Target, a cupin type-2 domain-containing protein from Bacillota: MQVQLIRPPKPAADGVSAEMIHNCQDMQVVLIQLSPGGALPVSTSSSSVSLQVVSGRCELVAGAEWVEARAGTMWFYPPGEPFGVRATDEPATVLATYAPRP

Starting antibody Fv: VH: EVQLVESGGGLVQPGGSLRLSCAASGFTIDDYSIHWVRQAPGKGLEWVASINPGGDRTSYADSVKGRFTISADTSKNTAYLQMNSLRAEDTAVYYCARESRLYTDDGIAFGIGYWGQGTLVTVSS VL: DIQMTQSPSSLSASVGDRVTITCRASQSFSGDVAWYQQKPGSAPSLLIYSDSYLYSGVPSRFSGSRSGTDFTLTISSLQPEDFATYYCQQFGSSSLVTFGQGTKVEIK

Predicted starting complex, target first:
Amino acid sequence: MQVQLIRPPKPAADGVSAEMIHNCQDMQVVLIQLSPGGALPVSTSSSSVSLQVVSGRCELVAGAEWVEARAGTMWFYPPGEPFGVRATDEPATVLATYAPRP
Amino acid sequence: EVQLVESGGGLVQPGGSLRLSCAASGFTIDDYSIHWVRQAPGKGLEWVASINPGGDRTSYADSVKGRFTISADTSKNTAYLQMNSLRAEDTAVYYCARESRLYTDDGIAFGIGYWGQGTLVTVSS
Amino acid sequence: DIQMTQSPSSLSASVGDRVTITCRASQSFSGDVAWYQQKPGSAPSLLIYSDSYLYSGVPSRFSGSRSGTDFTLTISSLQPEDFATYYCQQFGSSSLVTFGQGTKVEIK
Repeated sequence: MQVQLIRPPKPAADGVSAEMIHNCQDMQVVLIQLSPGGALPVSTSSSSVSLQVVSGRCELVAGAEWVEARAGTMWFYPPGEPFGVRATDEPATVLATYAPRP
Repeated sequence: EVQLVESGGGLVQPGGSLRLSCAASGFTIDDYSIHWVRQAPGKGLEWVASINPGGDRTSYADSVKGRFTISADTSKNTAYLQMNSLRAEDTAVYYCARESRLYTDDGIAFGIGYWGQGTLVTVSS
Repeated sequence: DIQMTQSPSSLSASVGDRVTITCRASQSFSGDVAWYQQKPGSAPSLLIYSDSYLYSGVPSRFSGSRSGTDFTLTISSLQPEDFATYYCQQFGSSSLVTFGQGTKVEIK
């Protein structure tokens, strides 16, 4: 068993930062920090992806649209479905989980 | 242009202390993981320590745990390795390195793509 | 801790040879692997990350693959500039980093 404390850290100065906090064959977990206007590029995956908003407010890709999400929101994307996250006027912390590891 | 410049290496006696500096330019040090990796003369690469984006998590190799401390000073855009209770086996070239990210079509790839030129630490009586 | 064991420790090869270097993780739940090249007197250079993605500027003769806990770096046709030491490296859980012990590729 491994324990990770996720804190709302400082927003990335360059728009986005990413930290791999767990990585094994069955899953990869990446912690993403967004400053206002920052974004994770829209992408797909061969794995299932979840995006969980840990703190702040952002927008997530939902098909052809960007939909507002706040702390506590969790979204699930099947393999091949486009996903992405962008901050607007405030910072956000997002936890991305890939299962299995891509 | 991304650059990392190590400094602070030198000759030190066993049991002594030394602080290495890693001056970063071309990027904000707080946005990336920073690693210290060492290489003893004629030997392979050995990871020493890491500090995460934001600086709130650090990790250490078992061989240095309790003796070395990694830190970063965002105002100076510089990372540090404080080395205490030095031993002869700590003799090495110490590299400071920054993670690289690739936002792939299938996840985020992480590697260590930016390296300084190294600073030599010699621990000898 | 996850240990990375490279094989062989060294090899001799000629220009044009296909070279394969293997890295094995000590545990079945290991993370993905990056590969580095190091020439004498220089810092390491990243070649491949996430098992198989080439780093920017790396020639296509380099490739990587994974099968379970076995990771392979292949140089399809060895060039004079490829005589170097190669390291695998793994990012584990809890932000741990582990390098293999290295494989020296020498001219035959």

The site spanned the target's strand from Val16 to Cys24, neighbouring Val30 and Leu40, and loops around Ala13, Ser45 and Pro102. All structures and binding effects here were computed, and none was measured. H: and L: mark the binder's heavy and light chains, each numbered sequentially; unprefixed residues belong to the target. The starting design was the first lead.

## Candidate 1

H:Tyr103 to Arg replaced a CDR-H3 ring resting on Leu40 and Pro41. In silico, affinity declined relative to the current lead. Arginine only grazed Pro41 and Ser43, suggesting that this nonpolar patch suited a ring better than a flexible, charged chain.

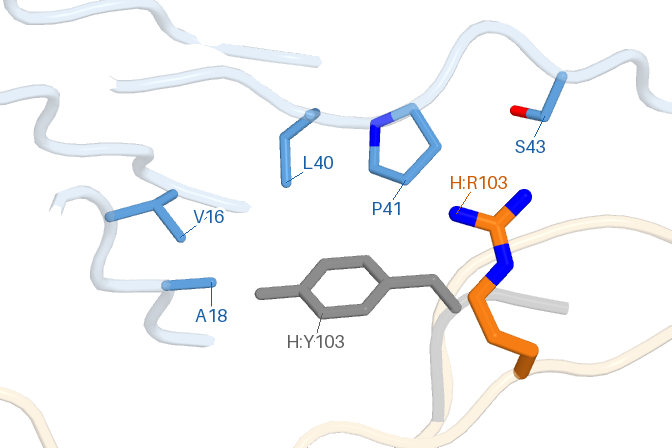
H:Tyr103 to Arg near Leu40 and Pro41, with the old side chain gray, the new one orange and target residues blue. Throughout, dashed lines are the polar contacts of just the one model drawn; the text counts only contacts that most of the models share.

## Candidate 2

H:Ser33 to Tyr, L:Asp32 to Ser and L:Phe91 to Leu came together. The serine had no steady contact, the aspartate hydrogen-bonded to Asn23 and touched Arg101, and the phenylalanine lay against Met20.

The trio strengthened the predicted association and became the current lead. H:Tyr33 reached Glu19 with packing and a hydrogen bond, and L:Ser32 still bonded to Asn23. L:Leu91 stayed on Met20 and added a backbone bond to Asn23, while H:Ile108 gained one to Gln28. Fuller engagement of the strand may have helped, but no substitution was tested separately.

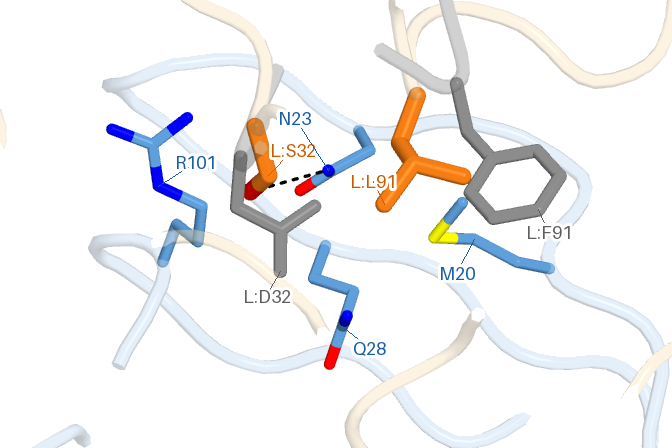
L:Asp32 to Ser and L:Phe91 to Leu beside Met20, Asn23 and Arg101.

## Candidate 3

H:Gly107 to Ser added a side chain where CDR-H3 skimmed Thr44, Tyr98 and Pro102. The mutant was expected to bind about as avidly as the current lead and was not kept. Serine met Pro102 while H:Asp106 lost packing against Ser45, perhaps an even trade.

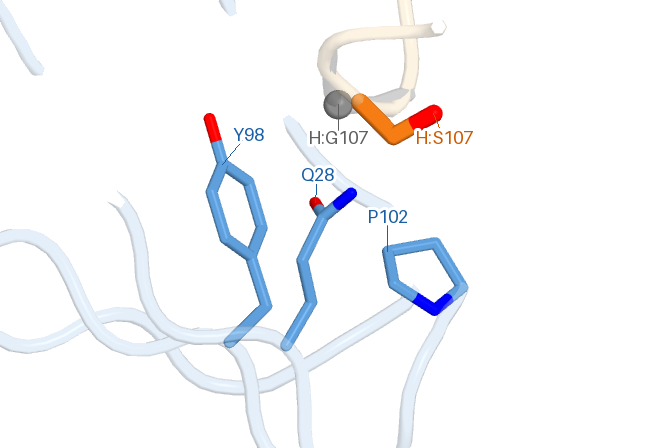
H:Gly107 to Ser near Tyr98 and Pro102.

## Candidate 4

H:Glu99 to Asn shortened and neutralized a CDR-H3 residue that only brushed Ala18. With it in the binder, predicted affinity fell sharply. No reliable pose emerged, so contacts could not explain the loss. The glutamate may have supported the loop's shape.

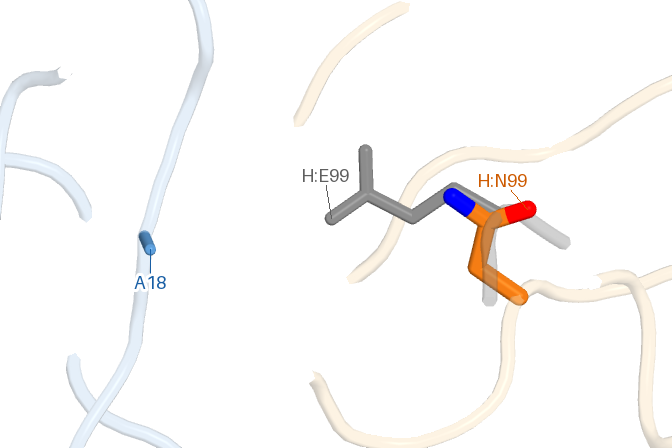
H:Glu99 to Asn near Ala18.

## Candidate 5

H:Arg101 to Trp replaced a CDR-H3 side chain that lay over Ser17 and Ala18 and hydrogen-bonded to the Ala18 backbone. Computed affinity improved, and this variant became the current lead.

Tryptophan kept the packing without that bond, while the backbones of H:Asp31 and H:Asp106 gained bonds to Ser17 and Ser45. A broad, rigid ring probably covered these small residues well and avoided the cost of shielding a charge from water.

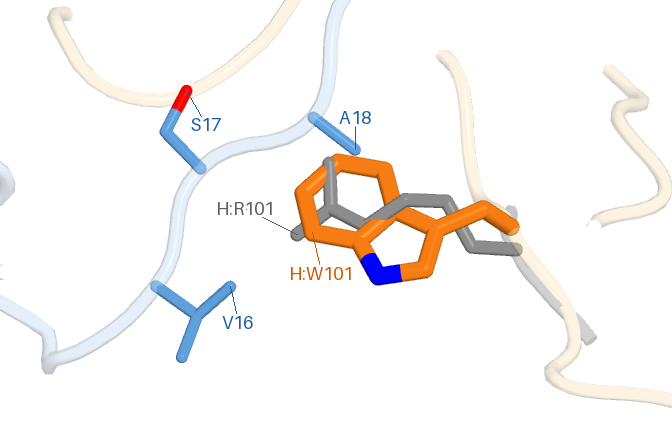
H:Arg101 to Trp beside Val16, Ser17 and Ala18.

## Candidate 6

H:Phe110 to Ile removed a CDR-H3 ring spanning Ala18, Met20 and Val30. Relative to the current lead, it greatly weakened the modelled association. Isoleucine reached only Met20, and the recently gained backbone bonds disappeared. Being hydrophobic was apparently insufficient without the ring's shape and reach.

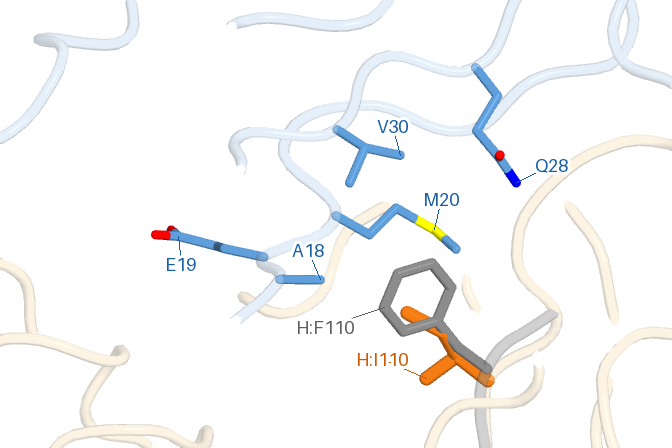
H:Phe110 to Ile facing Ala18, Met20 and Val30.

## Candidate 7

H:Asp31 to Phe altered a CDR-H1 residue that touched Ala12 and Ala13 and bonded to Ser17 and the backbones of Ala13 and Asp14, despite sharing Asp14's charge. The mutant was predicted to bind much as the current lead did and was set aside. The ring contacted Lys10, Pro11, Ala12, Ser17 and Gln33. New packing and relief of repulsion plausibly offset the lost bonds.

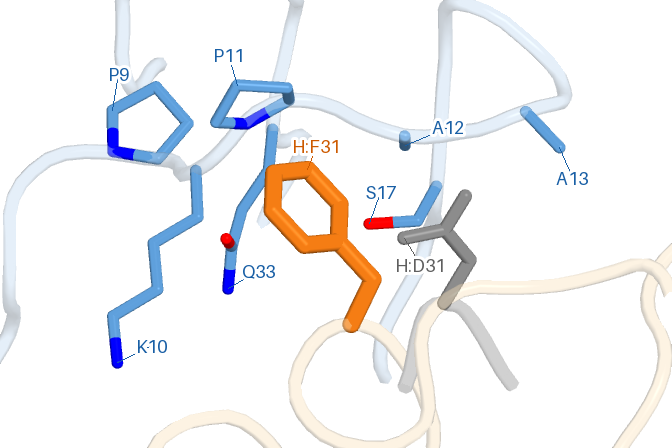
H:Asp31 to Phe along Pro9 to Ala13, with Ser17 and Gln33.

## Candidate 8

L:Gly31 to Gln changed a CDR-L1 residue whose backbone bonded to the target's Arg101. With glutamine there, predicted affinity held, and the lead stayed. The bond vanished and the new residue made only glancing contact with Asn23 and Arg101, suggesting that the bond was dispensable.

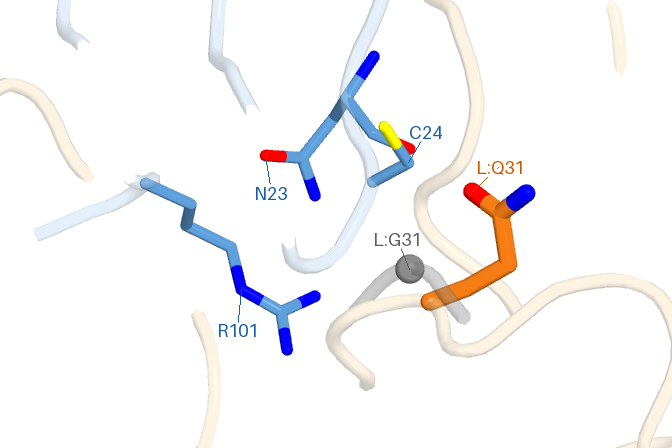
L:Gly31 to Gln near Asn23, Cys24 and Arg101.

## Candidate 9

H:Gly54 to Glu and L:Ser94 to Phe accompanied L:Gly31 to Gln. H:Gly54 had grazed Pro9, L:Gly31 had bonded to Arg101, and L:Ser94 had gripped the Met20 backbone through both its backbone and its hydroxyl.

In silico, affinity dropped below the current lead's. H:Glu54 met Lys10, and L:Gln31 kept the Arg101 bond this time. L:Phe94 exchanged the Met20 bonds for packing against Gln4 and Ile21, and L:Ser30 lost its bonds to Gln25 and Arg101. Since the glutamine alone had been neutral, the other substitutions were likelier causes.

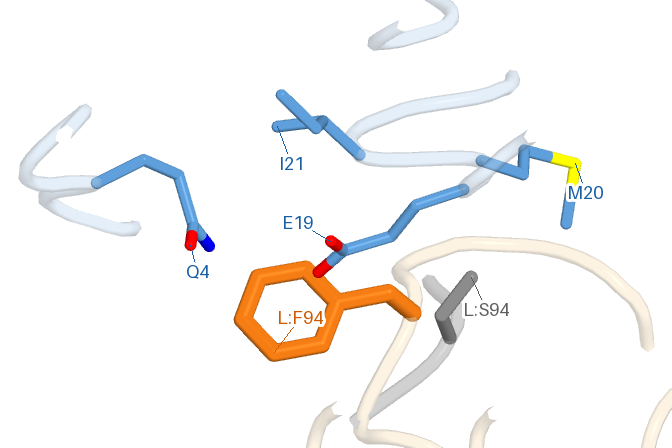
L:Ser94 to Phe near Gln4, Met20 and Ile21.

## Candidate 10

H:Tyr103 to Asn, H:Thr104 to Ile and L:Ser94 to Tyr changed residues that respectively covered Leu40 and Pro41, brushed Ser43, and bonded to Met20. Together they weakened the predicted association relative to the current lead.

H:Asn103 bonded to the Pro41 backbone and H:Ile104's backbone to Ser43, but the ring packing was gone. L:Tyr94 lay against Gln2 and Gln4, and the Met20 bonds were lost, as was L:Gly92's backbone pairing with Asn23. Either the missing ring or the loosened strand could have been responsible.

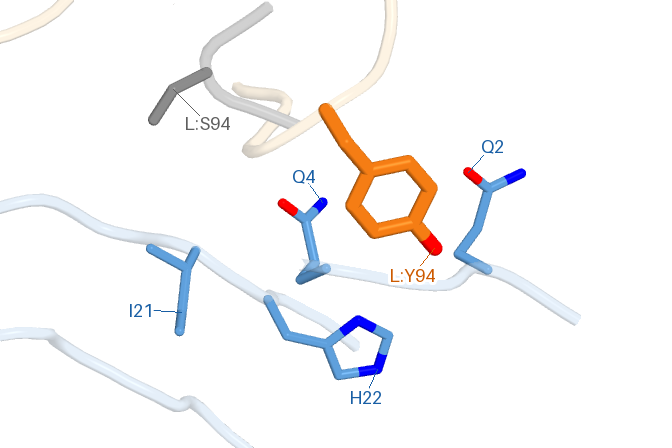
L:Ser94 to Tyr near Gln2, Gln4 and Ile21, with the old binder laid onto the new pose.

## Candidate 11

H:Gly54 to Val, H:Asp106 to Leu and L:Ser94 to Leu were combined. The glycine had skimmed Pro9, the aspartate had bonded to Ser45 and Ser46 and touched Pro102, and the serine had held Met20. The mutant was expected to bind far less avidly than the current lead.

H:Leu106 kept its backbone bond and some packing but could not make the aspartate's side-chain bonds. L:Leu94 met Gln4, and CDR-L3 again lost pairing with Met20 and Asn23. These polar losses probably outweighed H:Val54's contact with Lys10 and a new salt bridge from H:Asp56 to Arg7.

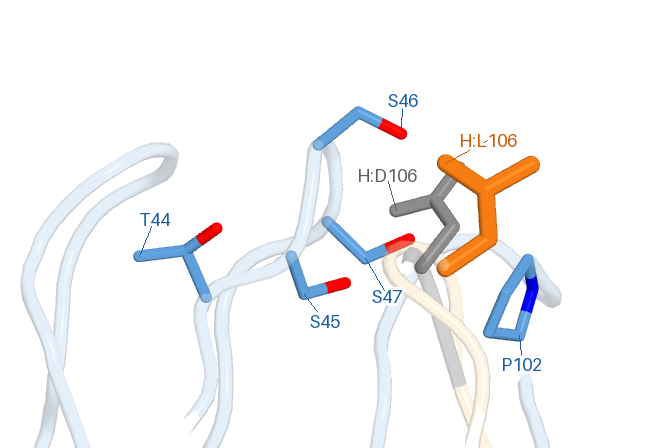
H:Asp106 to Leu beside Thr44 to Ser47 and Pro102.

## Candidate 12

H:Asp106 to Leu was joined by H:Ile108 to His and L:Gly31 to Gln. Besides the aspartate's hold on the serines and the glycine's bond to Arg101, this involved an isoleucine that rested on Val30 and bonded to Gln28 through its backbone.

With these in the binder, predicted affinity fell steeply, and no dependable pose remained to interpret. The CDR-H3 substitutions were the likelier causes, though their effects could not be separated.

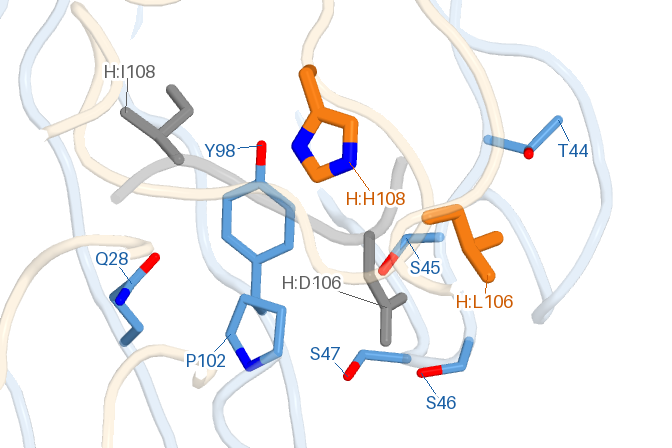
H:Asp106 to Leu and H:Ile108 to His near Gln28, Ser45, Ser46 and Pro102.

## Candidate 13

L:Gly92 to Ser changed a residue paired backbone to backbone with Asn23. Computed affinity was on par with the current lead, which was retained. The pairing survived, suggesting room for a small side chain. The H:Asp56 salt bridge to Arg7 reappeared without evident benefit.

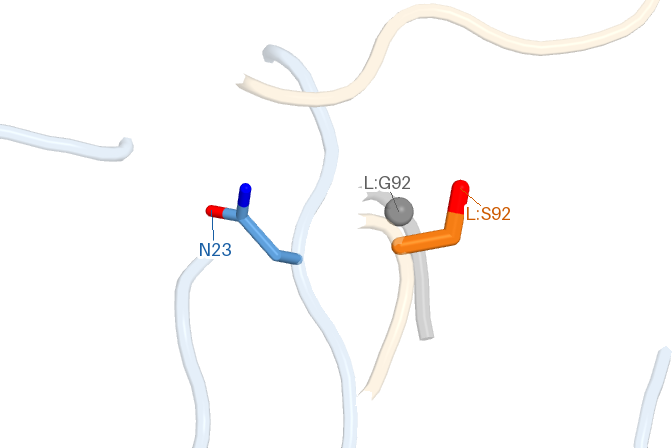
L:Gly92 to Ser beside Asn23.

## Candidate 14

H:Gly54 to Phe, H:Phe110 to Tyr and L:Ser30 to Ala came as a set. The glycine had grazed Pro9, the phenylalanine had spanned Ala18, Met20 and Val30, and the serine had touched Cys24 and bonded to Gln25 and Arg101. The set greatly weakened the modelled association relative to the current lead.

H:Phe54 reached Arg7 and Lys10, but L:Ala30 lost the bonds and L:Leu91 left Met20. H:Tyr110, like the earlier isoleucine, contacted only Met20. Its hydroxyl may have fitted poorly in this nonpolar patch, although it was not tested alone.

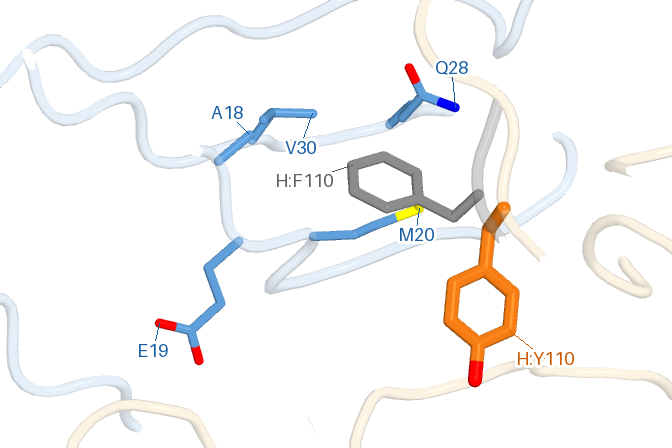
H:Phe110 to Tyr facing Ala18, Met20 and Val30.

## Candidate 15

H:Asp31 to Ser, H:Pro53 to Ala and H:Gly107 to Arg altered residues that respectively engaged Ala12 to Asp14 and Ser17, rested on Glu19, and brushed Tyr98 and Pro102. The mutant was predicted to bind about as well as the current lead and was not adopted.

H:Ser31 bonded to the Pro11 backbone, H:Ala53 grazed Lys10, and H:Arg107 met Pro102 near the like-charged target Arg101. H:Trp101 extended onto Val16 and Leu40, possibly offsetting H:Asp106's reduced packing.

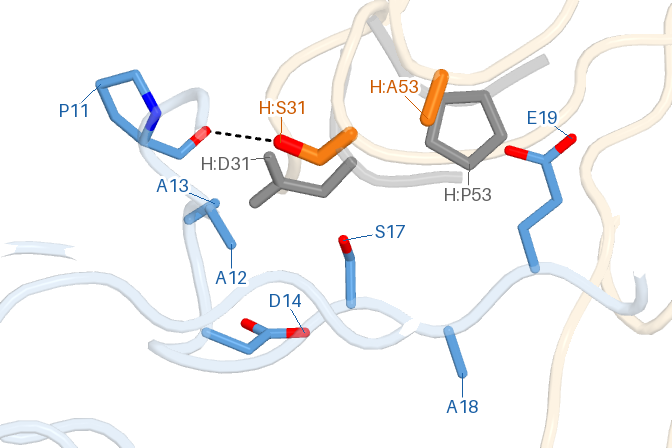
H:Asp31 to Ser and H:Pro53 to Ala near Pro11 to Asp14 and Glu19.

## The resulting design

Candidate 5 was the best overall, carrying H:Ser33 to Tyr, H:Arg101 to Trp, L:Asp32 to Ser and L:Phe91 to Leu. Its predicted binding was far better than the starting design's, with moderate confidence in the interface.

Final sequence: VH: EVQLVESGGGLVQPGGSLRLSCAASGFTIDDYYIHWVRQAPGKGLEWVASINPGGDRTSYADSVKGRFTISADTSKNTAYLQMNSLRAEDTAVYYCARESWLYTDDGIAFGIGYWGQGTLVTVSS VL: DIQMTQSPSSLSASVGDRVTITCRASQSFSGSVAWYQQKPGSAPSLLIYSDSYLYSGVPSRFSGSRSGTDFTLTISSLQPEDFATYYCQQLGSSSLVTFGQGTKVEIK

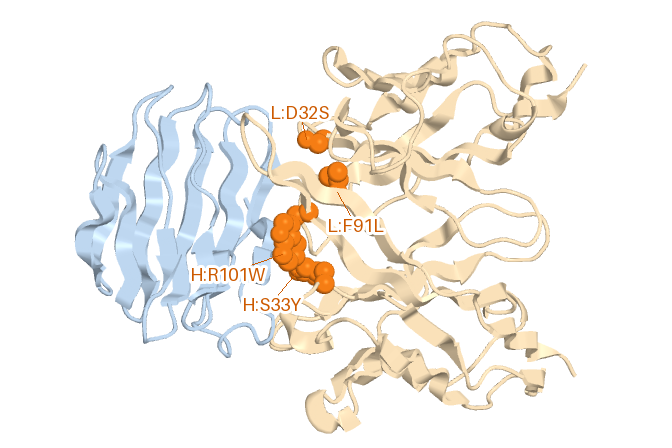
The whole final complex, with the target pale blue, the binder pale orange and side chains differing from the start as orange spheres.

## What the target wants

The predictions favored aromatic cover from CDR-H3: H:Trp101 over Ser17 and Ala18, H:Tyr103 on Leu40 and Pro41, and H:Phe110 across Ala18, Met20 and Val30. They also favored keeping H:Glu99 despite its minimal contact.

Support elsewhere came from combined substitutions and was less certain. It pointed to H:Asp106 for the serine-rich loop, nonpolar H:Ile108 on Val30, and small polar L:Ser94 and L:Ser30 for the Met20 and Gln25 backbones. H:Tyr33 at Glu19, with L:Ser32 and L:Leu91 at Asn23, helped as a group.

H:31, H:107, L:31 and L:92 tolerated the replacements tried, without predicted gain. The models argued against giving up the rings at H:103 and H:110, and against trading the hydrogen bonds of L:Ser94 or H:Asp106 for hydrophobic bulk. Every candidate that enlarged H:Gly54 also fared worse, though always alongside other changes.